# Substitutions in a minibinder against endoribonuclease YbeY

The target was bacterial endoribonuclease YbeY.

Target sequence: MEILISNRQKKSKFNLSKIRSIAEEMLRFEDAPDNVELSIVLCDDDFIQKLNNDYLGHNRPTDVLSFPIEDDELETGVRAIGDVVISVETAARQAEKLNHSIGLEVAFLLIHGVLHLQGYDHDTRGEQLRMRDREAAICRHLCDRKLLKGLETEGPATLIARVDKKTRPTGRKPSPDAGTGSSEKPKRAGKTGGRHLNG

Starting binder sequence: MVRVVAFDLSDPDDRRALREFARRMRERGVGGASWPVVVGQLLDFLPDVRARLEGDVVVLEGRDPAYVEDVRELLPDVEIVEVDRDDDR

Backbone model:
């Protein structure tokens, strides 16, 4: 299991080893094969906004984007599942508004982004509830494994409350984000969010 | 007629060119595997160039026509495509 982290921002310092451990444990909890590869991009608003414009046509910052990929032809025996792109600047604003640490916000966005790569979406009420239940289960598991220590300022109860209040930082209760990744999440890896970032 | 750089995501050769760039970035410790992220990383080397998606084709547009040569240095096997601009017919 390989977790690649591309840190494209300098505004906040992160324990990247901890983020990697969270991603690994989450993928194991989801029964991902041992040969999977996940890429995590920590970036600023400018970078994620360019991606969002180029594929979804939304000219505004977003907190997280997920881009699945088709089977990886680069390396035999590796199962690359995609990229999760997180704006640290947006996460910081959301963490402040929700009164918890930026580290906990990034962990929640990572959980949310990975579930999108695994084909969860929010197009229907049933899908929204199923994804929310899964997010809560993962959060509880990570808390039980003590993987969130050092990311919280107040402890694991904050993350559980985060899930109960919202399903994700900016679209909690999946404000029936019809357009979000629904097109990109269930799609074949052959078209990475092949929706237009701008349109 | 204007020349642009375009990647046809349905074309194996164009996908290979992007994957080769991604492989070189991974050797430098930079992750990224999906075309949107890899194109975003490519644009870090190409100031004043933008990308848009038309169907399965990623189109790069630069203000300075010389951007085409910069792209070829980064992706030697990429093809240049002529695109009509402002001339619908």
């Amino acid at each position: 299991m390989e977790i690649l982290i591309s840190n494209r921002q300098k505004k906040s310092k992160f324990n990247l080893s901890k983020i990697r451990s969270i991603a690994e444990e989450m993928l194991r909890f989801e029964d991902a094969p041992d040969n999977v590869e996940l890429s995590i991009v920590l970036c600023d608003d400018d970078f994620i906004q360019k991606l969002n414009n180029d594929y979804l046509g939304h000219n505004r910052p977003t907190d997280v984007l997920s881009f699945p990929i088709e089977d990886d032809e680069l390396e035999t025996g590796v199962r690359a599942i995609g990229d999760v792109v997180i704006s640290v600047e947006t996460a910081a604003r959301q963490a402040e508004k929700l009164n918890h640490s930026i580290g906990l916000e990034v962990a929640f966005l990572l959980i949310h982004g990975v579930l999108h790569l695994q084909g969860y979406d929010h197009d229907t009420r049933g899908e929204q509830l199923r994804m929310r239940d899964r997010e809560a289960a993962i959060c509880r598991h990570l808390c039980d494994r003590k993987l969130l220590k050092g990311l919280e300022t107040e402890g694991p109860a904050t993350l559980i409350a985060r899930v109960d209040k919202k399903t994700r930082p900016t679209g909690r209760k999946p404000s029936p984000d019809a357009g979000t990744g629904s097109s990109e999440k269930p799609k074949r890896a052959g078209k990475t969010g092949g929706r237009h970032l701008n349109g | 007629m204007v020349r642009v750089v375009a990647f046809d995501l349905s074309d194996p050769d164009d996908r290979r060119a992007l994957r080769e760039f991604a492989r070189r970035m991974r050797e430098r410790g930079v992750g990224g595997a999906s075309w949107p992220v890899v194109v975003g990383q490519l644009l870090d080397f190409l100031p004043d160039v933008r990308a848009r998606l038309e169907g399965d084709v990623v189109v790069l547009e630069g203000r300075d026509p010389a951007y085409v040569e910069d792209v070829r240095e980064l992706l030697p096997d990429v093809e240049i495509v002529e695109v009509d601009r402002d001339d619908d017919r």

All structures and binding effects described here were computed rather than measured.

## The second helix and the loop before it

Candidate 1 was Arg15Lys+Pro36Val+Leu53Thr. In the binder, Pro36 of the second helix lay against target Tyr55 and Phe67, Leu53 of the second strand met Tyr55, and Arg15 of the first helix had no stable contact. Bearing these substitutions, the binder was predicted to bind less strongly. Val36 retained only Phe67, Thr53 scarcely reached Tyr55, and Lys15 stayed unengaged. Poorer coverage of target Tyr55 was a plausible cause, although no substitution was isolated.

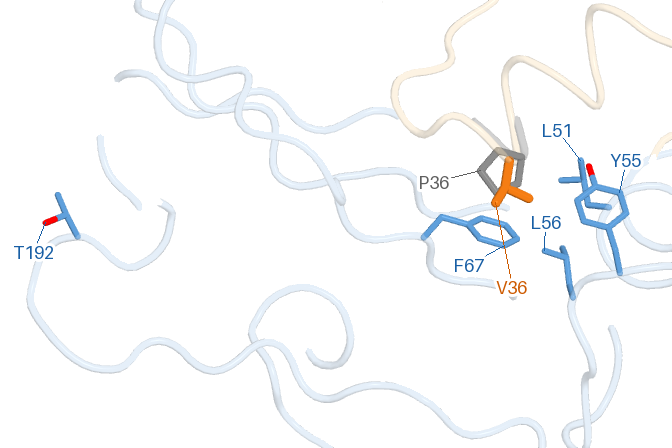
Pro36Val near target Tyr55 and Phe67, with the old side chain gray, the new one orange and target residues blue. The close-ups each come from a single predicted structure, whose polar contacts are dashed; only those that persist from model to model count as bonds in the text.

Candidate 2, Ala33Ser, altered a loop residue that had a backbone hydrogen bond to target Asp83. As a result, predicted affinity was neither clearly gained nor lost, and the starting design remained the parent sequence. Ser33 kept the bond and reached target Ile69, while binder Arg19 paired with target Asp71, without evident benefit.

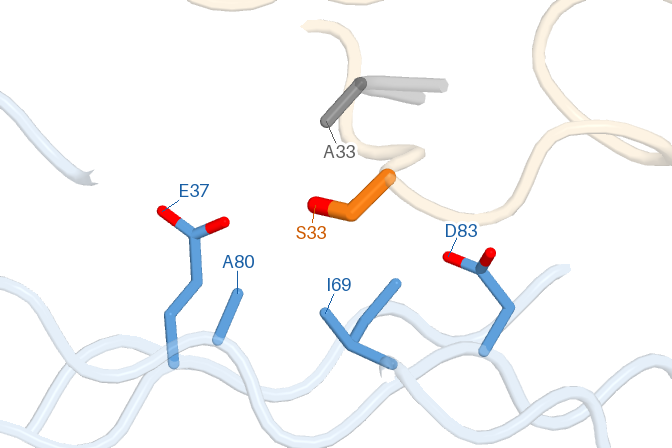
Ala33Ser beside target Ile69 and Asp83.

Candidate 3 introduced Gly31Tyr in the same loop, where glycine only grazed target Leu4, Ser6 and Ser39. Computed affinity improved, and the substitution was carried forward. Tyr31 rested against target Leu4 and Ile5 and formed a backbone hydrogen bond to Ser6. In the shifted pose, binder Arg15 paired with target Asp71 and binder Arg26 left Leu4. The ring probably covered nonpolar surface on this target strand, and replacing glycine may have steadied the loop.

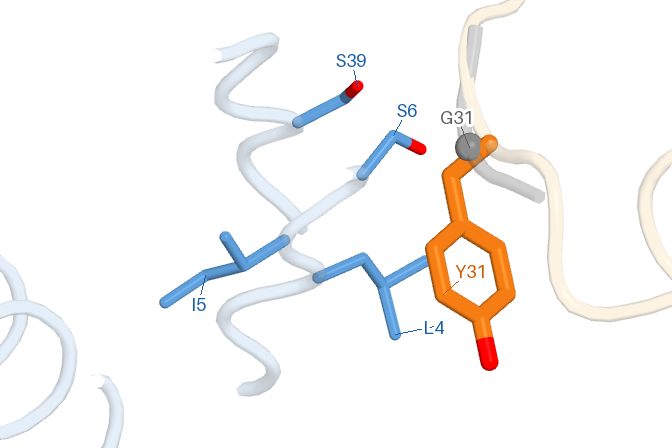
Gly31Tyr beside target Leu4, Ile5 and Ser6.

Candidate 4, Trp35Asp+Pro36Gly+Val37Ile, changed the second helix, where Trp35 touched target Tyr55, Pro36 touched Tyr55 and Phe67, and Val37 touched Phe67 and Asp83. The variant was expected to bind far worse and was dropped. It could not be placed reliably on the target, so its contacts were unknown. Exchanging two rings for a charge and a flexible glycine may have undermined both packing and helix shape.

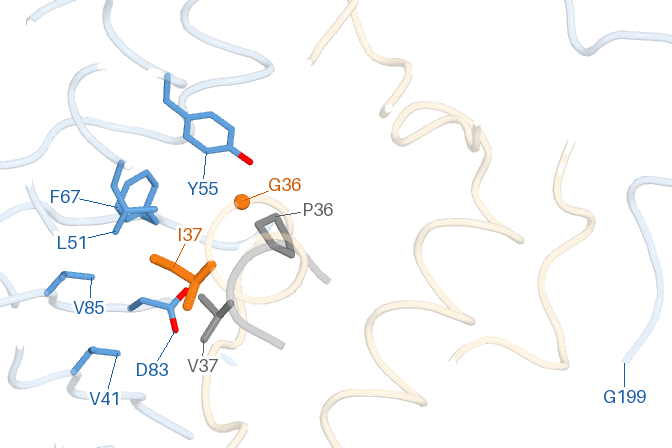
Val37Ile and Pro36Gly with target Tyr55, Phe67 and Asp83.

## The target helix and the binder loop

Candidate 5 was Gly40Met+Leu53Val. Gly40, in the second helix, had marginal contact with target Phe47, Leu51 and Tyr55, while Leu53 lay against Tyr55. Against the parent sequence, the pair was predicted to make a better binder, and both were kept. Met40 nestled against target Phe47, Lys50 and Leu51, and Val53 met Asp54 and Tyr55. As the pose moved, binder Ala51 gained a backbone hydrogen bond to target Lys50, and binder Ala33 reached target Ile69 and Gly82. Binder Tyr31, Trp35 and Val37 drew away from target Ile5, Tyr55 and Phe67, respectively. Methionine plausibly filled a hydrophobic gap, but its share could not be separated from valine's.

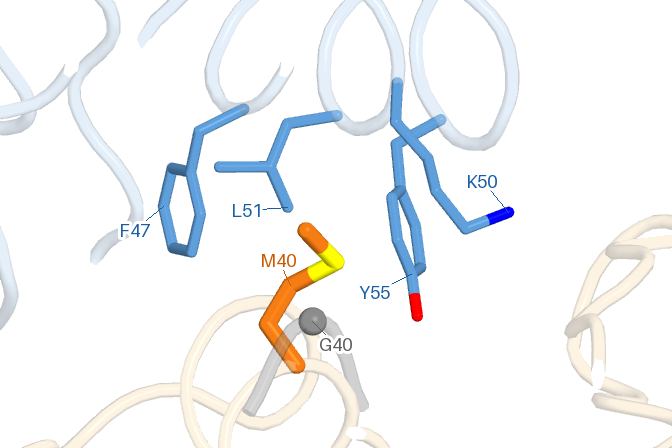
Gly40Met among target Phe47, Lys50, Leu51 and Tyr55.

Candidate 6, Tyr31Asn, replaced the loop residue that contacted target Leu4 and bonded to Ser6. Bearing this substitution, the binder was modelled to bind less strongly, so tyrosine stayed. Asn31 still touched Leu4 but lacked the backbone bond, and binder Ala33 lost target Gly82. A small polar side chain may have held the loop less well against the strand.

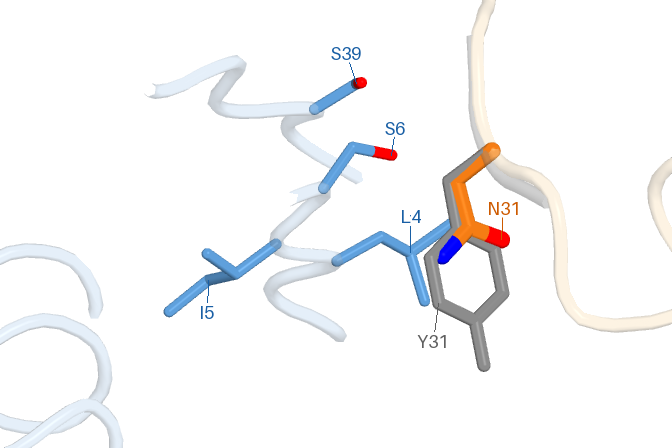
Tyr31Asn beside target Leu4, Ile5 and Ser6.

Candidate 7 was Gly32Ala+Ala33Ser+Trp35Leu. Gly32 brushed target Ser39 and Asp83, Ala33 met Ile69 and Gly82 and bonded to Asp83, and Trp35 hardly reached Tyr55. As a result of the substitutions, predicted affinity was gained, and all three entered the parent sequence. Ala32 and Ser33 kept the same partners and Leu35 had no stable one, so their contacts did not explain the gain. A stiffer loop was one possibility.

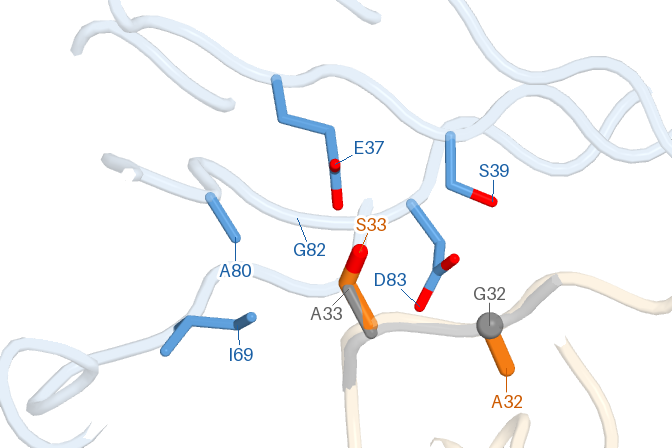
Ala33Ser and Gly32Ala near target Ser39, Ile69, Gly82 and Asp83.

## Polar contacts and aromatic positions

Candidate 8 was Arg26Pro+Ser34Ala+Val53Ala. Arg26, in the first helix, formed a salt bridge with target Glu37. Loop residue Ser34 touched target Phe67 and bonded to Asp83 through backbone and side chain, and Val53 met target Asp54 and Tyr55. Computed affinity was greatly reduced, and the set was discarded. Pro26 lost the salt bridge and Ala34 the side-chain bond, while Ala53 kept its partners. Either polar loss, or distortion of the helix by proline, could have been responsible.

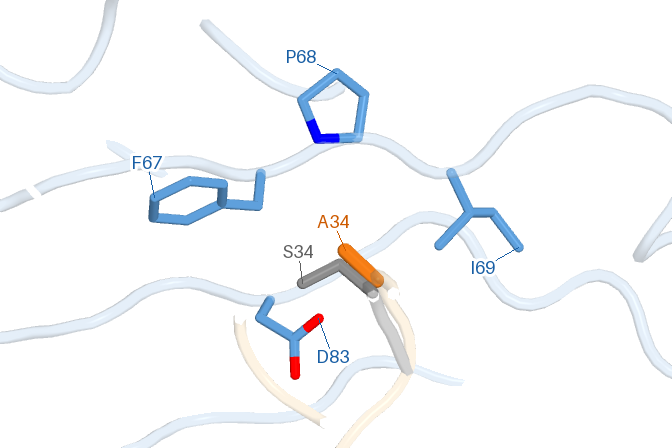
Ser34Ala beside target Phe67, Ile69 and Asp83.

Candidate 9, Tyr31Phe, removed the hydroxyl from a residue that now touched target Leu4 and Ile5 and bonded to Ser6. The variant was expected to bind about equally, leaving the parent sequence in place. Phe31 lost Ile5 but kept Leu4 and the backbone bond, suggesting that the ring mattered more than its hydroxyl.

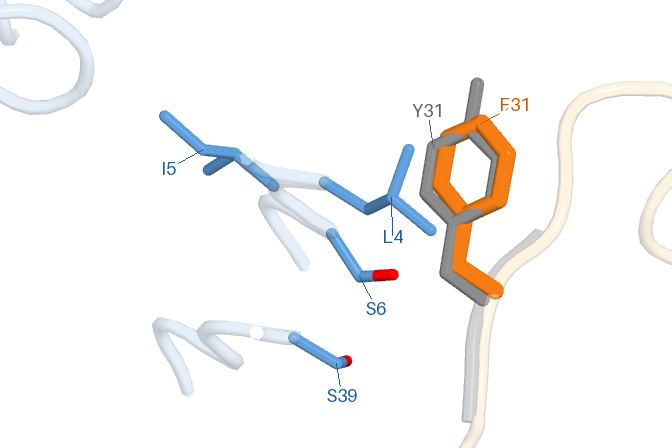
Tyr31Phe beside target Leu4, Ile5 and Ser6.

Candidate 10, Tyr67Phe, changed a residue in the binder's third helix that had no persistent target contact. Against the parent sequence, it was predicted to leave binding essentially unchanged and was not adopted. The phenylalanine was likewise unengaged, as would suit a position outside the interface.

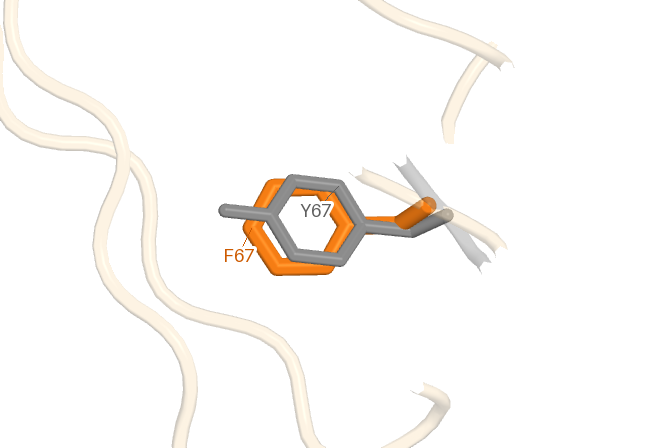
Binder Tyr67Phe, with no target residue near enough to draw.

## The second strand

Candidate 11 was Tyr31Phe+Ala51Leu. Tyr31 engaged target Leu4, Ile5 and Ser6, and Ala51, in the second strand, had its backbone bond to target Lys50. Bearing both substitutions, the binder was predicted to bind less strongly, and neither was kept. Phe31 preserved its contacts, whereas binder Leu51 traded the bond for contact with target Asp54. Since Tyr31Phe alone had been neutral, the leucine was the likelier cause.

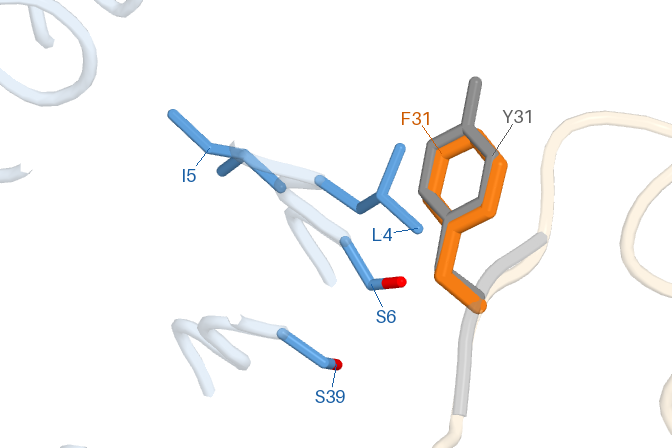
The Tyr31Phe substitution of this pair, near target Leu4, Ile5 and Ser6.

Candidate 12 made Ala51Leu alone, at the residue bonded to target Lys50. As a result, some modelled affinity was lost, and alanine stayed. The leucine touched target Lys50 and Asp54, but the backbone bond was again absent. Its bulk probably kept the strand from approaching the target helix closely.

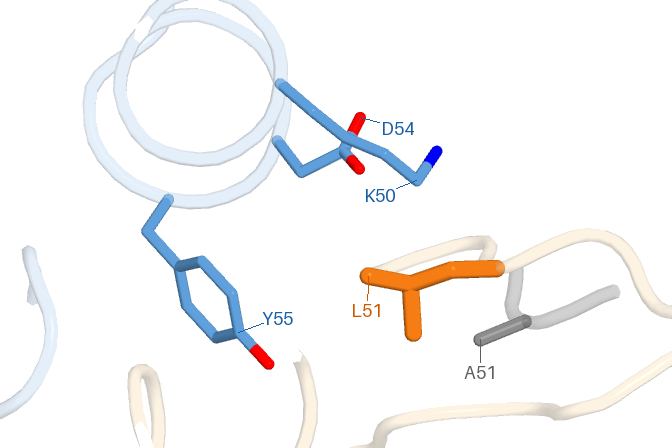
Ala51Leu beside target Lys50, Asp54 and Tyr55.

## Around the loop and second helix

Candidate 13 was Val30Leu+Tyr31Phe. Loop residue Val30 skimmed target Ser6, while Tyr31 engaged Leu4, Ile5 and Ser6. Computed affinity was about unchanged, and the parent sequence stood. Leu30 had no lasting contact, and Phe31 lost Ile5 but retained Leu4 and the Ser6 bond, which apparently sufficed.

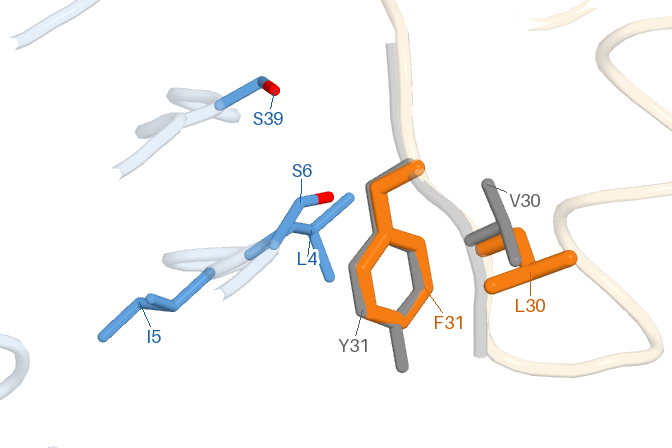
Tyr31Phe and Val30Leu near target Leu4, Ile5 and Ser6.

Candidate 14 was Pro36Ile+Val39Leu, in the second helix. Pro36 lay against target Tyr55 and Phe67, and Val39 only just reached Tyr55. The variant was expected to bind far worse and was rejected. Both new residues kept those contacts, but the binder shifted. Its Leu35, Val37 and Met40 gained target Glu70, Phe67 and Tyr55, respectively, while its Ala51 lost the bond to target Lys50 and its Val53 left Asp54. Proline may have set a helix geometry that kept the strand seated, although Val39Leu could also have contributed.

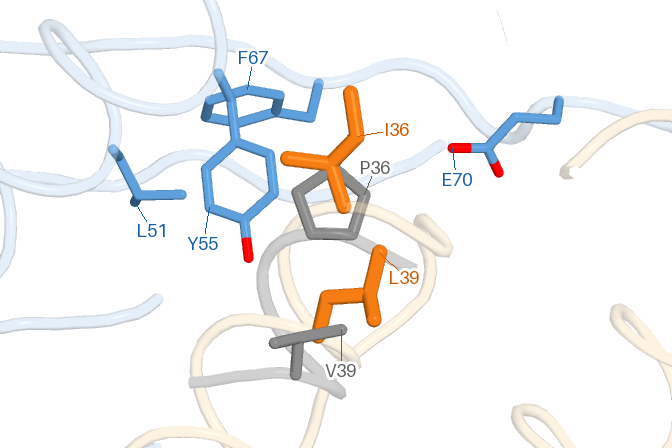
Pro36Ile and Val39Leu near target Tyr55, Phe67 and Glu70.

Candidate 15 made Val30Leu alone, at the residue lightly touching target Ser6. Against the parent sequence, it was predicted to give a comparable binder and was not carried forward. Leu30 found no stable partner, suggesting a peripheral position, and a new salt bridge from binder Arg19 to target Asp71 again brought no evident advantage.

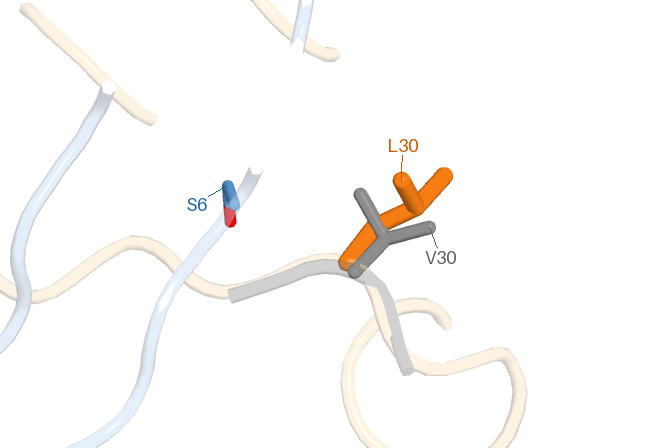
Val30Leu beside target Ser6.

Candidate 16 was Tyr31Ala+Pro36Ile, changing residues that engaged target Leu4, Ile5 and Ser6 on one side and target Tyr55 and Phe67 on the other. Bearing these substitutions, the binder was predicted to bind much less strongly. Ala31 kept only Leu4, while Ile36 retained both aromatic partners. Binder Ala51 and Val53 again lost target Lys50 and Asp54, and new contacts from binder Arg19 to target Glu73 and binder Leu35 to target Glu70 did not compensate. Loosening of both loop and strand was a likely explanation, though neither substitution was isolated.

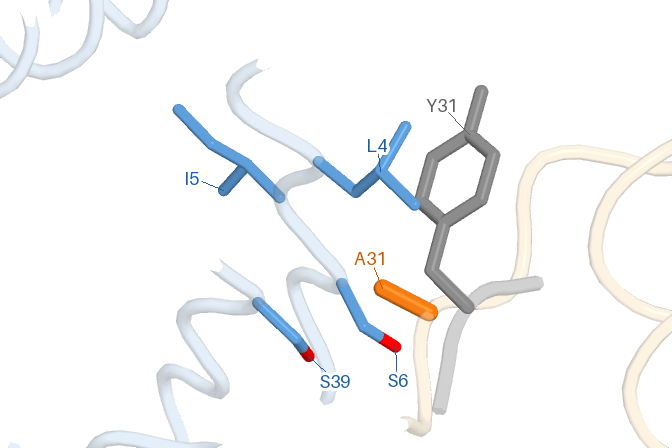
Tyr31Ala beside target Leu4, Ile5 and Ser6.

## The interface as a whole

Candidate 7 was the best design. It carried Gly31Tyr+Gly32Ala+Ala33Ser+Trp35Leu+Gly40Met+Leu53Val and was predicted to bind far better than the start, with a confidently modelled interface.

Final binder sequence: MVRVVAFDLSDPDDRRALREFARRMRERGVYASSLPVVVMQLLDFLPDVRARVEGDVVVLEGRDPAYVEDVRELLPDVEIVEVDRDDDR

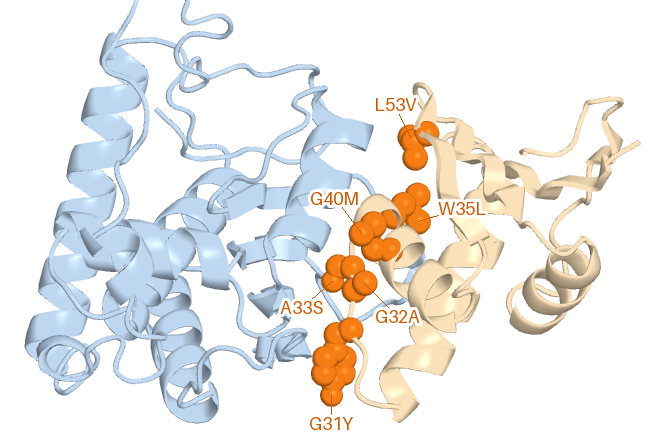
The final complex, with the target pale blue, the binder pale orange and side chains differing from the start as orange spheres.

The predictions favored an aromatic residue, tyrosine or phenylalanine, at binder position 31, covering target Leu4 with a backbone bond to Ser6. They also favored alanine over leucine at position 51, preserving the backbone bond to target Lys50. Single substitutions supported both preferences.

Evidence for the rest came mainly from combined changes. The favored loop had small residues at positions 32 to 34, with Ser33 and Ser34 bonded to target Asp83. Binder Pro36 lay against target Tyr55 and Phe67, the long hydrophobic Met40 covered target Phe47, Lys50 and Leu51, and the compact Val53 met target Asp54 and Tyr55. Salt bridges joined binder Arg26, Arg23 and Asp44 to target Glu37, Glu75 and Arg8, respectively, although the last two were never varied.

The predictions disfavored small residues at position 31, added bulk at position 51, every combination that replaced Pro36, and the set that removed Arg26 and the Ser34 hydroxyl. Overall, they favored filling nonpolar gaps while preserving the hydrogen bonds to target Ser6, Lys50 and Asp83, rather than adding peripheral contacts.